The starting design was a nanobody of 112 residues, modelled against a helical patch and neighbouring loop of a DUF6966 domain-containing protein from Micromonospora.

Target sequence: MADAADPLFDHRLRELASALEELAHLLLNNGAQDWSTWVERILSDLKRYDAGTLDRLLGAYRGMGSFNDLVVGSWSPGPTPTGVREANDRLAALRERCYTLASYLRGELRRP

Starting nanobody, numbered sequentially along the chain: EVQLVESGGGLVQAGGSLRLSCVASGIIDDLILMAWYRQPPGNERDWVATILGGSTTYADSVKGRFTVSRDNAKNTLYLQMNSLEPEDTATYYCWDNYNDIWGQGTLVTVSS

In silico complex, binder last:
């Protein structure tokens, strides 16, 4: 019902799916396999329009020091290699984009 | 449906240790994001620790003192609490991100 009155909802849903896919690949390629697998599960549930998927995704951001603070490849003291810095910059950007999109979509689903 | 039951709370002197358990009535595994939260008397529920597969993270206030772990064969999440302080007094809850369910809580009281 809400998405029939708001074609932007469908577009934002596809944008979230695309962002989650990129996020899962970034995490896997940078050694965060547990989180990559979790993101893939969220993505799979989203594609099936599973109820509660957006709440599960947004719930991970509430764990301050968990998904919200996740960094990759930061194990040694000293200067951070450029590739690791770029990966973490991209991780932060994707995480923020997923949060914004999921928040928007959840808000649209809760409208009367 | 999956239910979570916390246990192991009680009264303990400062500096002491306590191990909390959270038994799930359904299957939990490495793909399920789980966490411990606590609610001090008269306050909001605060995040304590998160576990996903082999990945664990902790609130700054408990780092080095608390350890979260999981026994998938027993469908049980644990929180080992060492060097307890009066500020750790709270009702402790476990949370299952995937099913979005909470346990009933177990009270921990740390006396000085």
């Amino acid at each position: 019902m809400a998405d029939a009155a708001d074609p932007l909802f469908d577009h934002r849903l596809r944008e979230l799916a695309s962002a989650l896919e990129e996020l899962a690949h970034l995490l896997l390629n940078n050694g965060a396999q547990d989180w990559s697998t979790w993101v893939e599960r969220i993505l799979s549930d989203l594609k099936r329009y599973d109820a509660g998927t957006l709440d599960r995704l947004l719930g991970a951001y509430r764990g301050m020091g968990s998904f919200n603070d996740l960094v990759v490849g930061s194990w040694s003291p000293g200067p951070t290699p450029t590739g690791v810095r770029e990966a973490n910059d991209r991780l932060a950007a994707l995480r923020e984009r997923c949060y914004t999109l999921a928040s928007y979509l959840r808000g649209e689903l809760r409208r009367p | 449906e999956v239910q979570l039951v916390e246990s192991g709370g009680g009264l303990v002197q400062a500096g002491g240790s306590l191990r909390l358990s959270c038994v799930a009535s359904g299957i939990i595994d490495d793909l399920i994001l789980m966490a411990w939260y606590r609610q001090p008397p008269g306050n909001e529920r605060d995040w304590v620790a998160t576990i996903l597969g082999g990945s664990t993270t902790y609130a700054d206030s408990v780092k080095g003192r608390f350890t979260v772990s999981r026994d998938n064969a027993k469908n049980t999440l644990y929180l080992q609490m060492n060097s307890l302080e009066p500020e750790d007094t709270a009702t402790y809850y476990c949370w299952d991100n995937y099913n979005d369910i909470w346990g009933q809580g177990t009270l921990v009281t740390v006396s000085s």

The binder's CDR1 and CDR2 covered the target's Trp35 and Trp38 with Leu33 and Leu52, while Gly54 and Ser55 hydrogen-bonded to target Asp34. In CDR3, Asn97 and Tyr98 held target Arg56, and framework Trp47 lay against the target loop at Met64 and Gly65. All the structures here were predicted, and every verdict on binding came from evaluating those models, with nothing measured. At each step, a script made substitutions in the best binder so far, which we'll call the parent.

We began with I32D+L52I+G53N. Ile32 had grazed target Arg41, Gly53 had grazed target Asp34, and Leu52 had rested on the target's Asp34, Trp35 and Trp38. With these in place, the binder appeared in the model to roughly match the parent, which stayed. Ile52 kept leucine's partners, as a similar hydrophobic side chain might, and Asn53 leaned on Asp34, but Asp32 formed no salt bridge with Arg41.

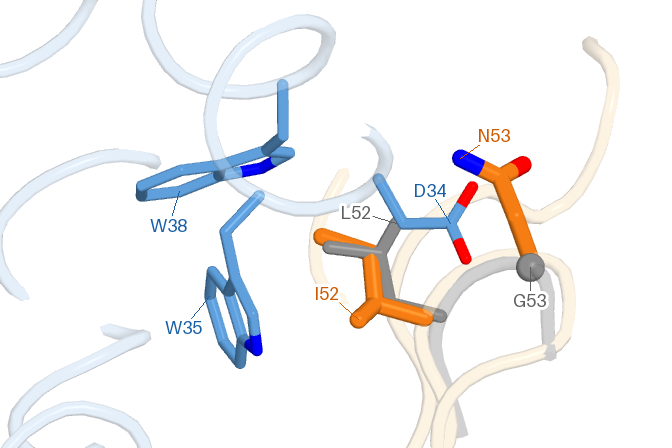
L52I and G53N beside target Asp34, Trp35 and Trp38, with old side chains gray, new ones orange and target residues blue. These views use one predicted model apiece and draw its polar contacts as dashes; the text follows the consensus of the predictions, so the two can differ.

Next came L33K+N97G. Leu33 had touched the target's Trp35, Trp38 and Ala60, and Asn97 had hydrogen-bonded to target Trp38 and the Arg56 backbone. In silico, affinity declined relative to the parent. The variant could not be placed reliably, so we can only infer a cost from putting charge on a hydrophobic patch, removing hydrogen bonds, or both.

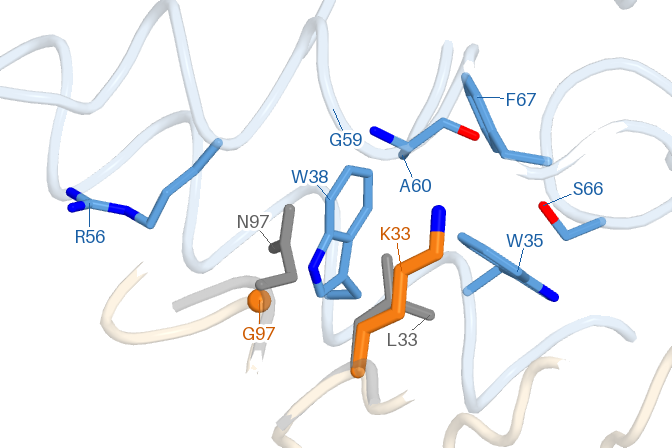
L33K and N97G laid onto the parent's pose, near target Trp35, Trp38, Arg56 and Ala60.

The third step was G54H+D100Q. Gly54 had bonded to target Asp34 through its backbone, while Asp100 had no consistent partner. Predicted affinity improved, and this variant became the parent. His54 kept the backbone bond and Gln100 settled against target Asp55, though binder Leu33 and Trp95 lost touch with the target's Ala60 and Gly59, respectively. Removing a negative charge near Asp55 may have helped, but neither substitution was tested alone.

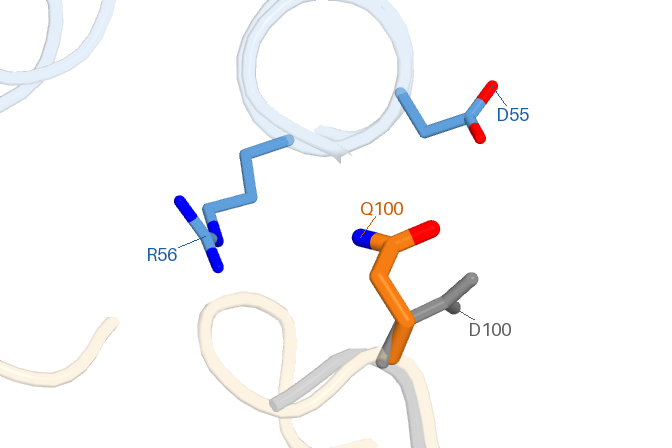
D100Q beside target Asp55 and Arg56.

Then we had G53S+T57L+N97M. Gly53 had brushed target Asp34, while Thr57 and Asn97 had hydrogen-bonded to the target backbone at Gly65 and Arg56, respectively. The modelled interface was plausibly far less stable, and no dependable pose emerged. Leucine and methionine side chains cannot replace those hydrogen bonds, which may explain the drop.

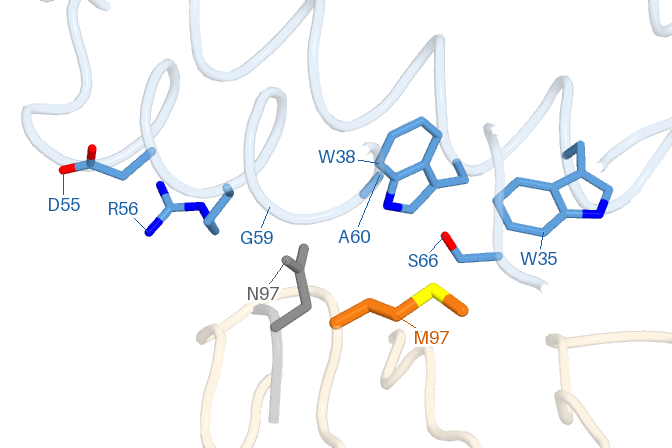
N97M among target Trp35, Trp38, Arg56 and Ala60.

L33E+N97F+Q100D changed the leucine on the target's tryptophans, the asparagine on target Arg56 and the glutamine on target Asp55. With these in place, the binder was predicted to underperform the parent badly. Its position was uncertain, but each substitution carried a possible cost: charge against aromatic rings, bulk in place of a hydrogen bond, and acid beside acid.

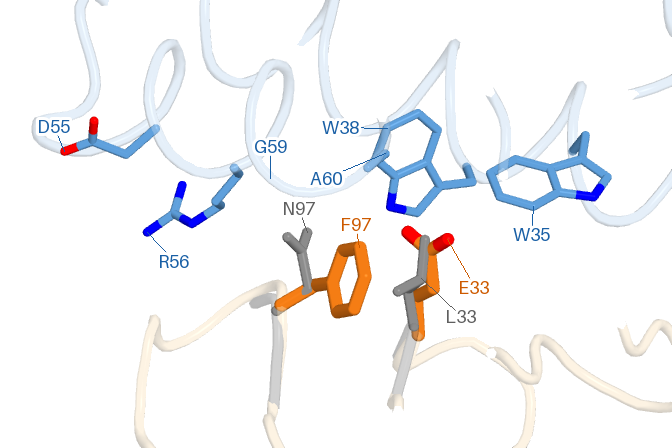
N97F and L33E laid onto the parent's pose, near target Trp35, Trp38 and Arg56.

In A59L+Y98L, Ala59 had made no regular contact, whereas Tyr98 had lain against the target's Arg41 and Arg56, with a backbone hydrogen bond to the latter. Computed affinity was on par with the parent, which was kept. Leu59 found no partner and Leu98 only skimmed Arg56, suggesting that the tyrosine mattered less than its contacts implied.

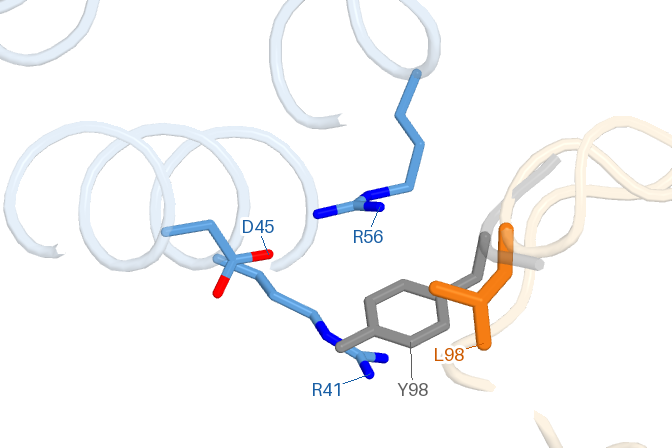
Y98L near target Arg41, Asp45 and Arg56.

L31S+Y98F replaced that same tyrosine, along with the leucine resting on target Thr37. Affinity was essentially retained in the prediction, and the parent stood. Ser31 hydrogen-bonded to target Arg41, Phe98 stayed against target Arg56, and binder Tyr37 bonded to the target's Arg62 backbone. Those gains may have offset losses, including Tyr98's hydrogen bond and binder Asn97's close fit against Arg56.

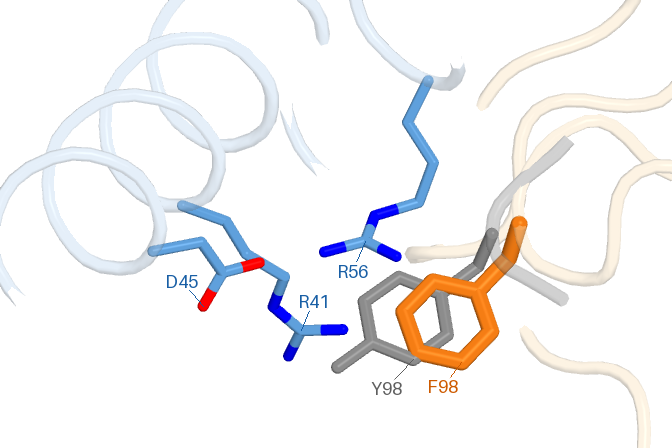
Y98F near target Arg41, Asp45 and Arg56.

Step eight was L52F+S55D. Leu52 had covered the target's Asp34, Trp35 and Trp38, and Ser55 had bonded to Asp34 through both backbone and side chain. The predicted interface was plausibly much less stable. Phe52 kept the same neighbours, but Asp55 bonded to Trp35 instead, and binder His54 also let go of Asp34. Repulsion between the two aspartates, or crowding by the ring, probably disrupted this polar anchor.

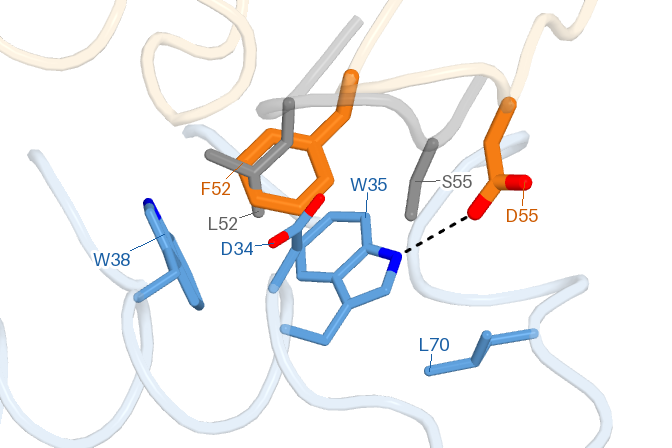
L52F and S55D near target Asp34, Trp35 and Trp38.

L52G+G53A+N97Q altered the leucine over the target's tryptophans, the glycine skirting target Asp34 and the asparagine bonded to target Arg56. The modelled binder appeared to underperform the parent. It shifted on the target, with Gln97 moving onto Trp35 and Trp38 while Gly52 lost both. Ala53 bonded to Asp34 and binder Asp30 paired with target Arg41, but binder Tyr98 and Gln100 gave up contacts. Removing the leucine may have let the binder slide.

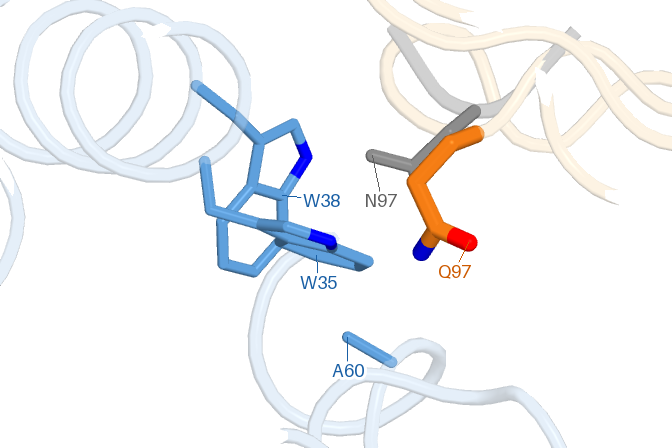
N97Q near target Trp35, Trp38 and Ala60, with the parent laid onto the new pose.

Then came I32L+L52I+Y98L. Ile32 had been at the fringe of target Arg41, Leu52 on the target's tryptophans, and Tyr98 against target Arg41 and Arg56. In silico, affinity fell below the parent's. Leu32 had no lasting contact, Ile52 kept its partners, and Leu98 reached only Arg56. L52I and Y98L had each appeared in neutral combinations, and these contacts did not clearly explain the decline.

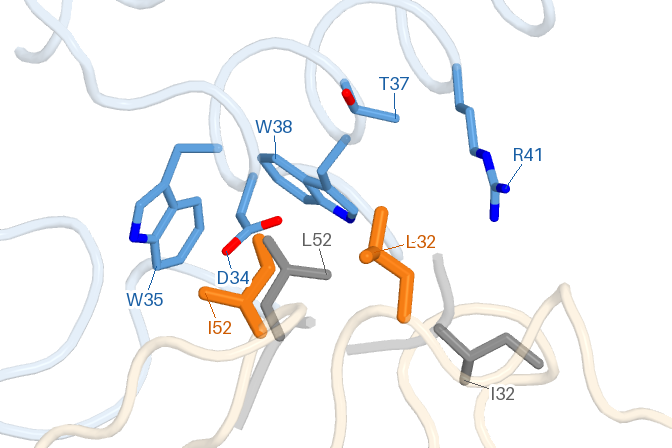
L52I and I32L near target Asp34, Trp35, Trp38 and Arg41.

In L31F+T57E+N97V, Leu31 had touched target Thr37, while Thr57 and Asn97 had bonded to the target backbone at Gly65 and Arg56. Predicted affinity was greatly diminished, with no trustworthy placement of the binder. As in step four, both backbone-binding side chains had gone together, a plausible cause, though the bulkier Phe31 could have contributed.

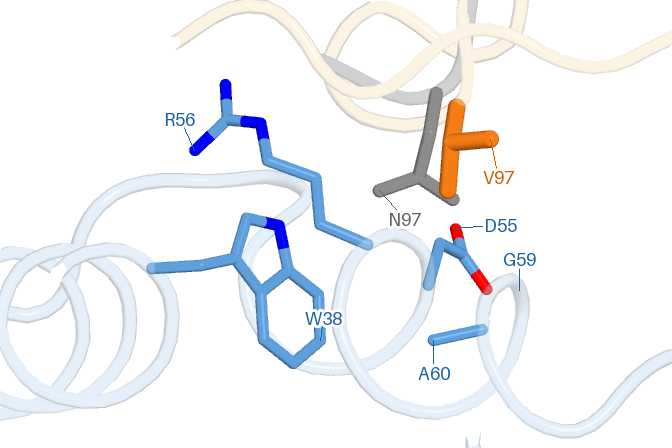
N97V laid onto the parent's pose, near target Trp38, Arg56 and Ala60.

G53A+Y58D changed the glycine at the edge of target Asp34 and a tyrosine with no persistent target contact. The computed interface was plausibly far less stable. Ala53 pressed against Asp34, and binder His54 lost its bond there, although binder Asp30 gained a salt bridge to target Arg41. Asp58 stayed out of contact. The contacts hardly accounted for so large a drop; perhaps Tyr58 had supported the shape of CDR2.

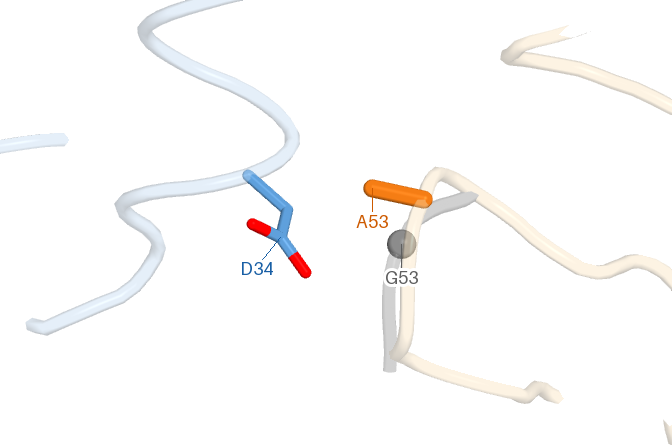
G53A beside target Asp34.

Next was I32Y+G53K+A59Q. Ile32 and Gly53 had only grazed the target's Arg41 and Asp34, respectively, and Ala59 had no regular partner. With these in place, the binder was predicted to outbind the parent, and replaced it. Lys53 lay against Asp34, while Tyr32 and Gln59 made no consistent contact. Binder Leu31 reached Arg41 and Leu33 regained target Ala60, as Leu52 left Asp34 and Tyr98 left Arg41. A positive charge near Asp34 may have helped, though its share was not isolated.

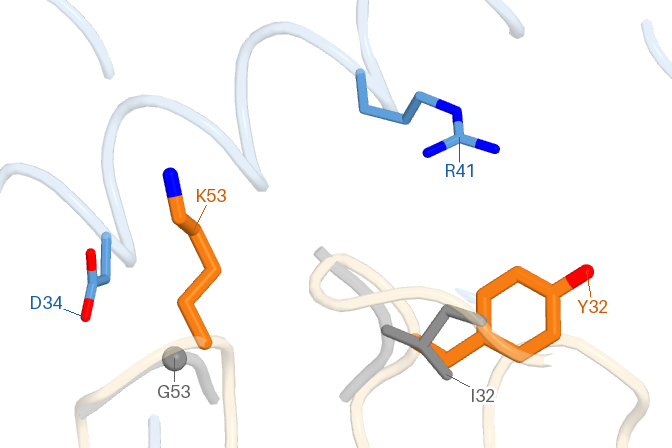
G53K and I32Y near target Asp34 and Arg41.

In L33F+T50W+T57S, Leu33 had touched the target's Trp35 and Ala60, Thr50 had met target Ser66, and Thr57 had bonded to the target's Gly65 backbone. Computed affinity declined relative to the parent. Yet Phe33 and Ser57 preserved those contacts, and Trp50 added target Trp35 and Gly65, including a hydrogen bond. The contacts did not explain the loss, though two large rings may have been a tight fit.

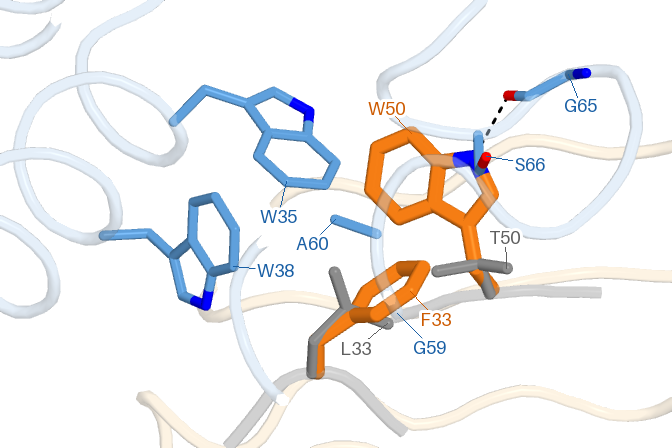
L33F and T50W near target Trp35, Ala60, Gly65 and Ser66.

L31V+L52K replaced the leucine on the target's Thr37 and Arg41, and the leucine on its Trp35 and Trp38. Affinity was sharply diminished in the prediction, and the model found no convincing arrangement. Position 31 had accepted serine in a neutral step, so suspicion fell mainly on burying lysine's charge against the tryptophans.

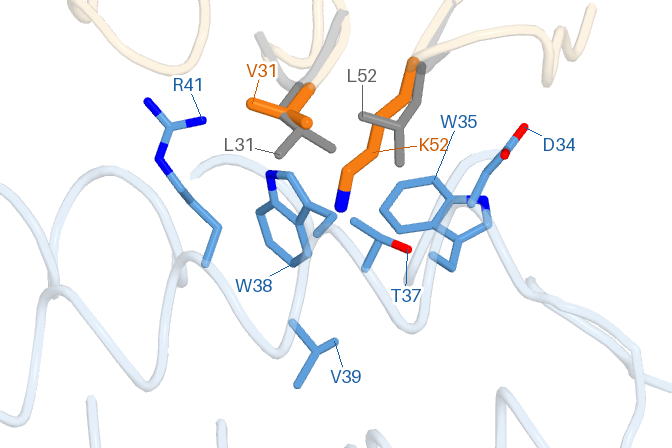
L31V and L52K laid onto the parent's pose, near target Trp35, Thr37, Trp38 and Arg41.

L31Y+L52P+Y98F changed those same leucines, plus the tyrosine on target Arg56. The modelled interface was plausibly much less stable, again without a reliable pose. Phe98 had been tolerated earlier, so likelier causes were proline distorting CDR2 and covering the tryptophans poorly, or Tyr31 crowding its neighbours.

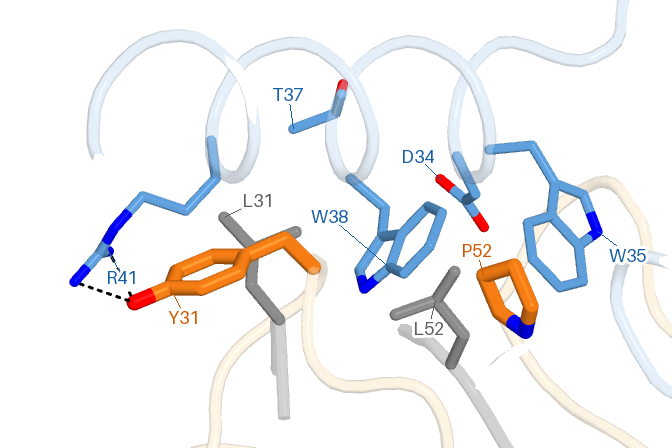
L31Y and L52P near target Trp35, Thr37, Trp38 and Arg41.

Then came L33Y+L52I+K53G. Leu33 had rested on the target's Trp35 and Ala60, Leu52 on its Trp35 and Trp38, and Lys53 on its Asp34. In the model, this binder appeared to outbind the parent, and it was carried forward. Tyr33 added Trp38 and Ile52 added Asp34, which Gly53 only brushed. Binder Tyr32 now hydrogen-bonded to Asp34 and binder Asp30 formed a salt bridge with target Arg41, while Leu31 disengaged and Thr57 lost its bond. The gain may have come from the loops settling together around the tryptophans, and it showed that Lys53 was dispensable here.

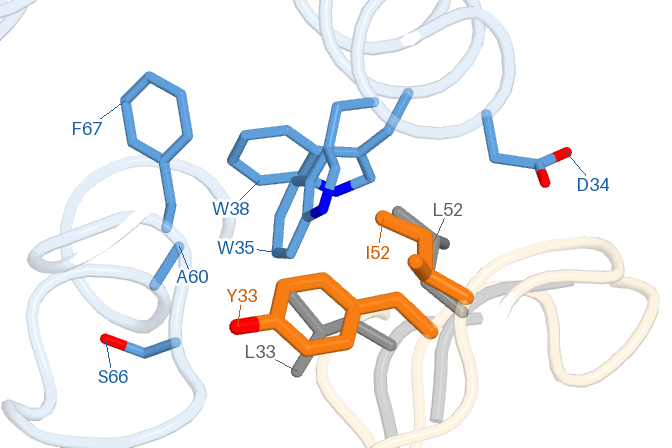
L33Y and L52I near target Asp34, Trp35, Trp38 and Ala60.

D30K+Y32R replaced the aspartate paired with target Arg41 and the tyrosine that bonded to target Asp34 while lying along Thr37, Trp38 and Arg41. In silico, affinity fell far below the parent's, and the binder could not be placed with confidence. Putting two positive charges beside Arg41, while removing a salt bridge and a well-seated ring, probably explained it.

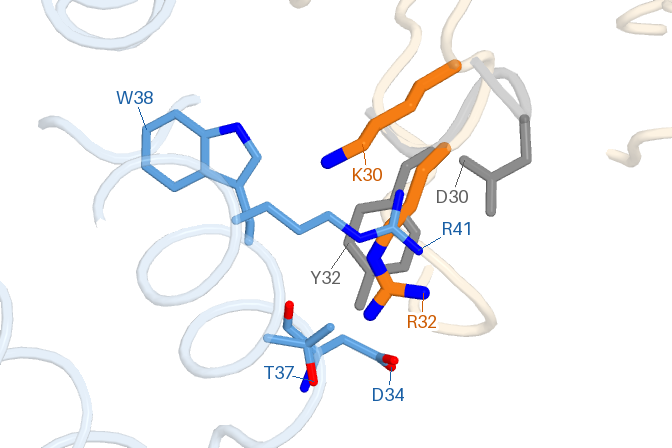
Y32R and D30K laid onto the parent's pose, near target Asp34, Thr37, Trp38 and Arg41.

The best design was therefore the one from step seventeen, carrying I32Y+L33Y+L52I+G54H+A59Q+D100Q. Its interface was confidently modelled, and its predicted binding was far better than at the start.

Final sequence: EVQLVESGGGLVQAGGSLRLSCVASGIIDDLYYMAWYRQPPGNERDWVATIIGHSTTYQDSVKGRFTVSRDNAKNTLYLQMNSLEPEDTATYYCWDNYNQIWGQGTLVTVSS

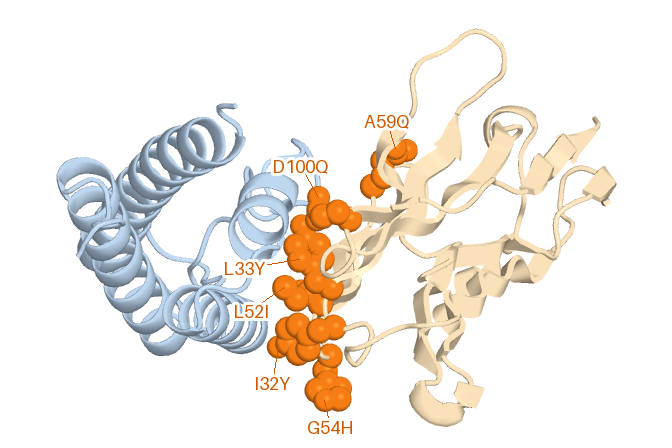
The whole final complex, with the target pale blue, the binder pale orange and the side chains that differ from the start as orange spheres.

So what did this target want? The predictions favored uncharged, largely hydrophobic cover for its Trp35 and Trp38: leucine or tyrosine at binder position 33, and leucine or isoleucine at 52. They favored hydrogen bonds to target Asp34 from binder Tyr32, Ser55 and the backbone at 54, an acid at 30 facing target Arg41, and neutral glutamine at 100 beside target Asp55. Binder Asn97, bonded to the target's Trp38 and Arg56 backbone, looked worth keeping, since every variant replacing it fared worse, though always alongside other substitutions. Binder Trp47 and Thr50 held the target loop around Gly65, while positions 31, 53 and 98 allowed some variety.

The predictions argued against charge at binder positions 33 or 52, an acid at 55, positive charges at 30 and 32 together, and casual changes to Thr57 or Tyr58. Because substitutions always came in groups, these preferences remained inferences, and extra contacts alone did not guarantee better predicted binding.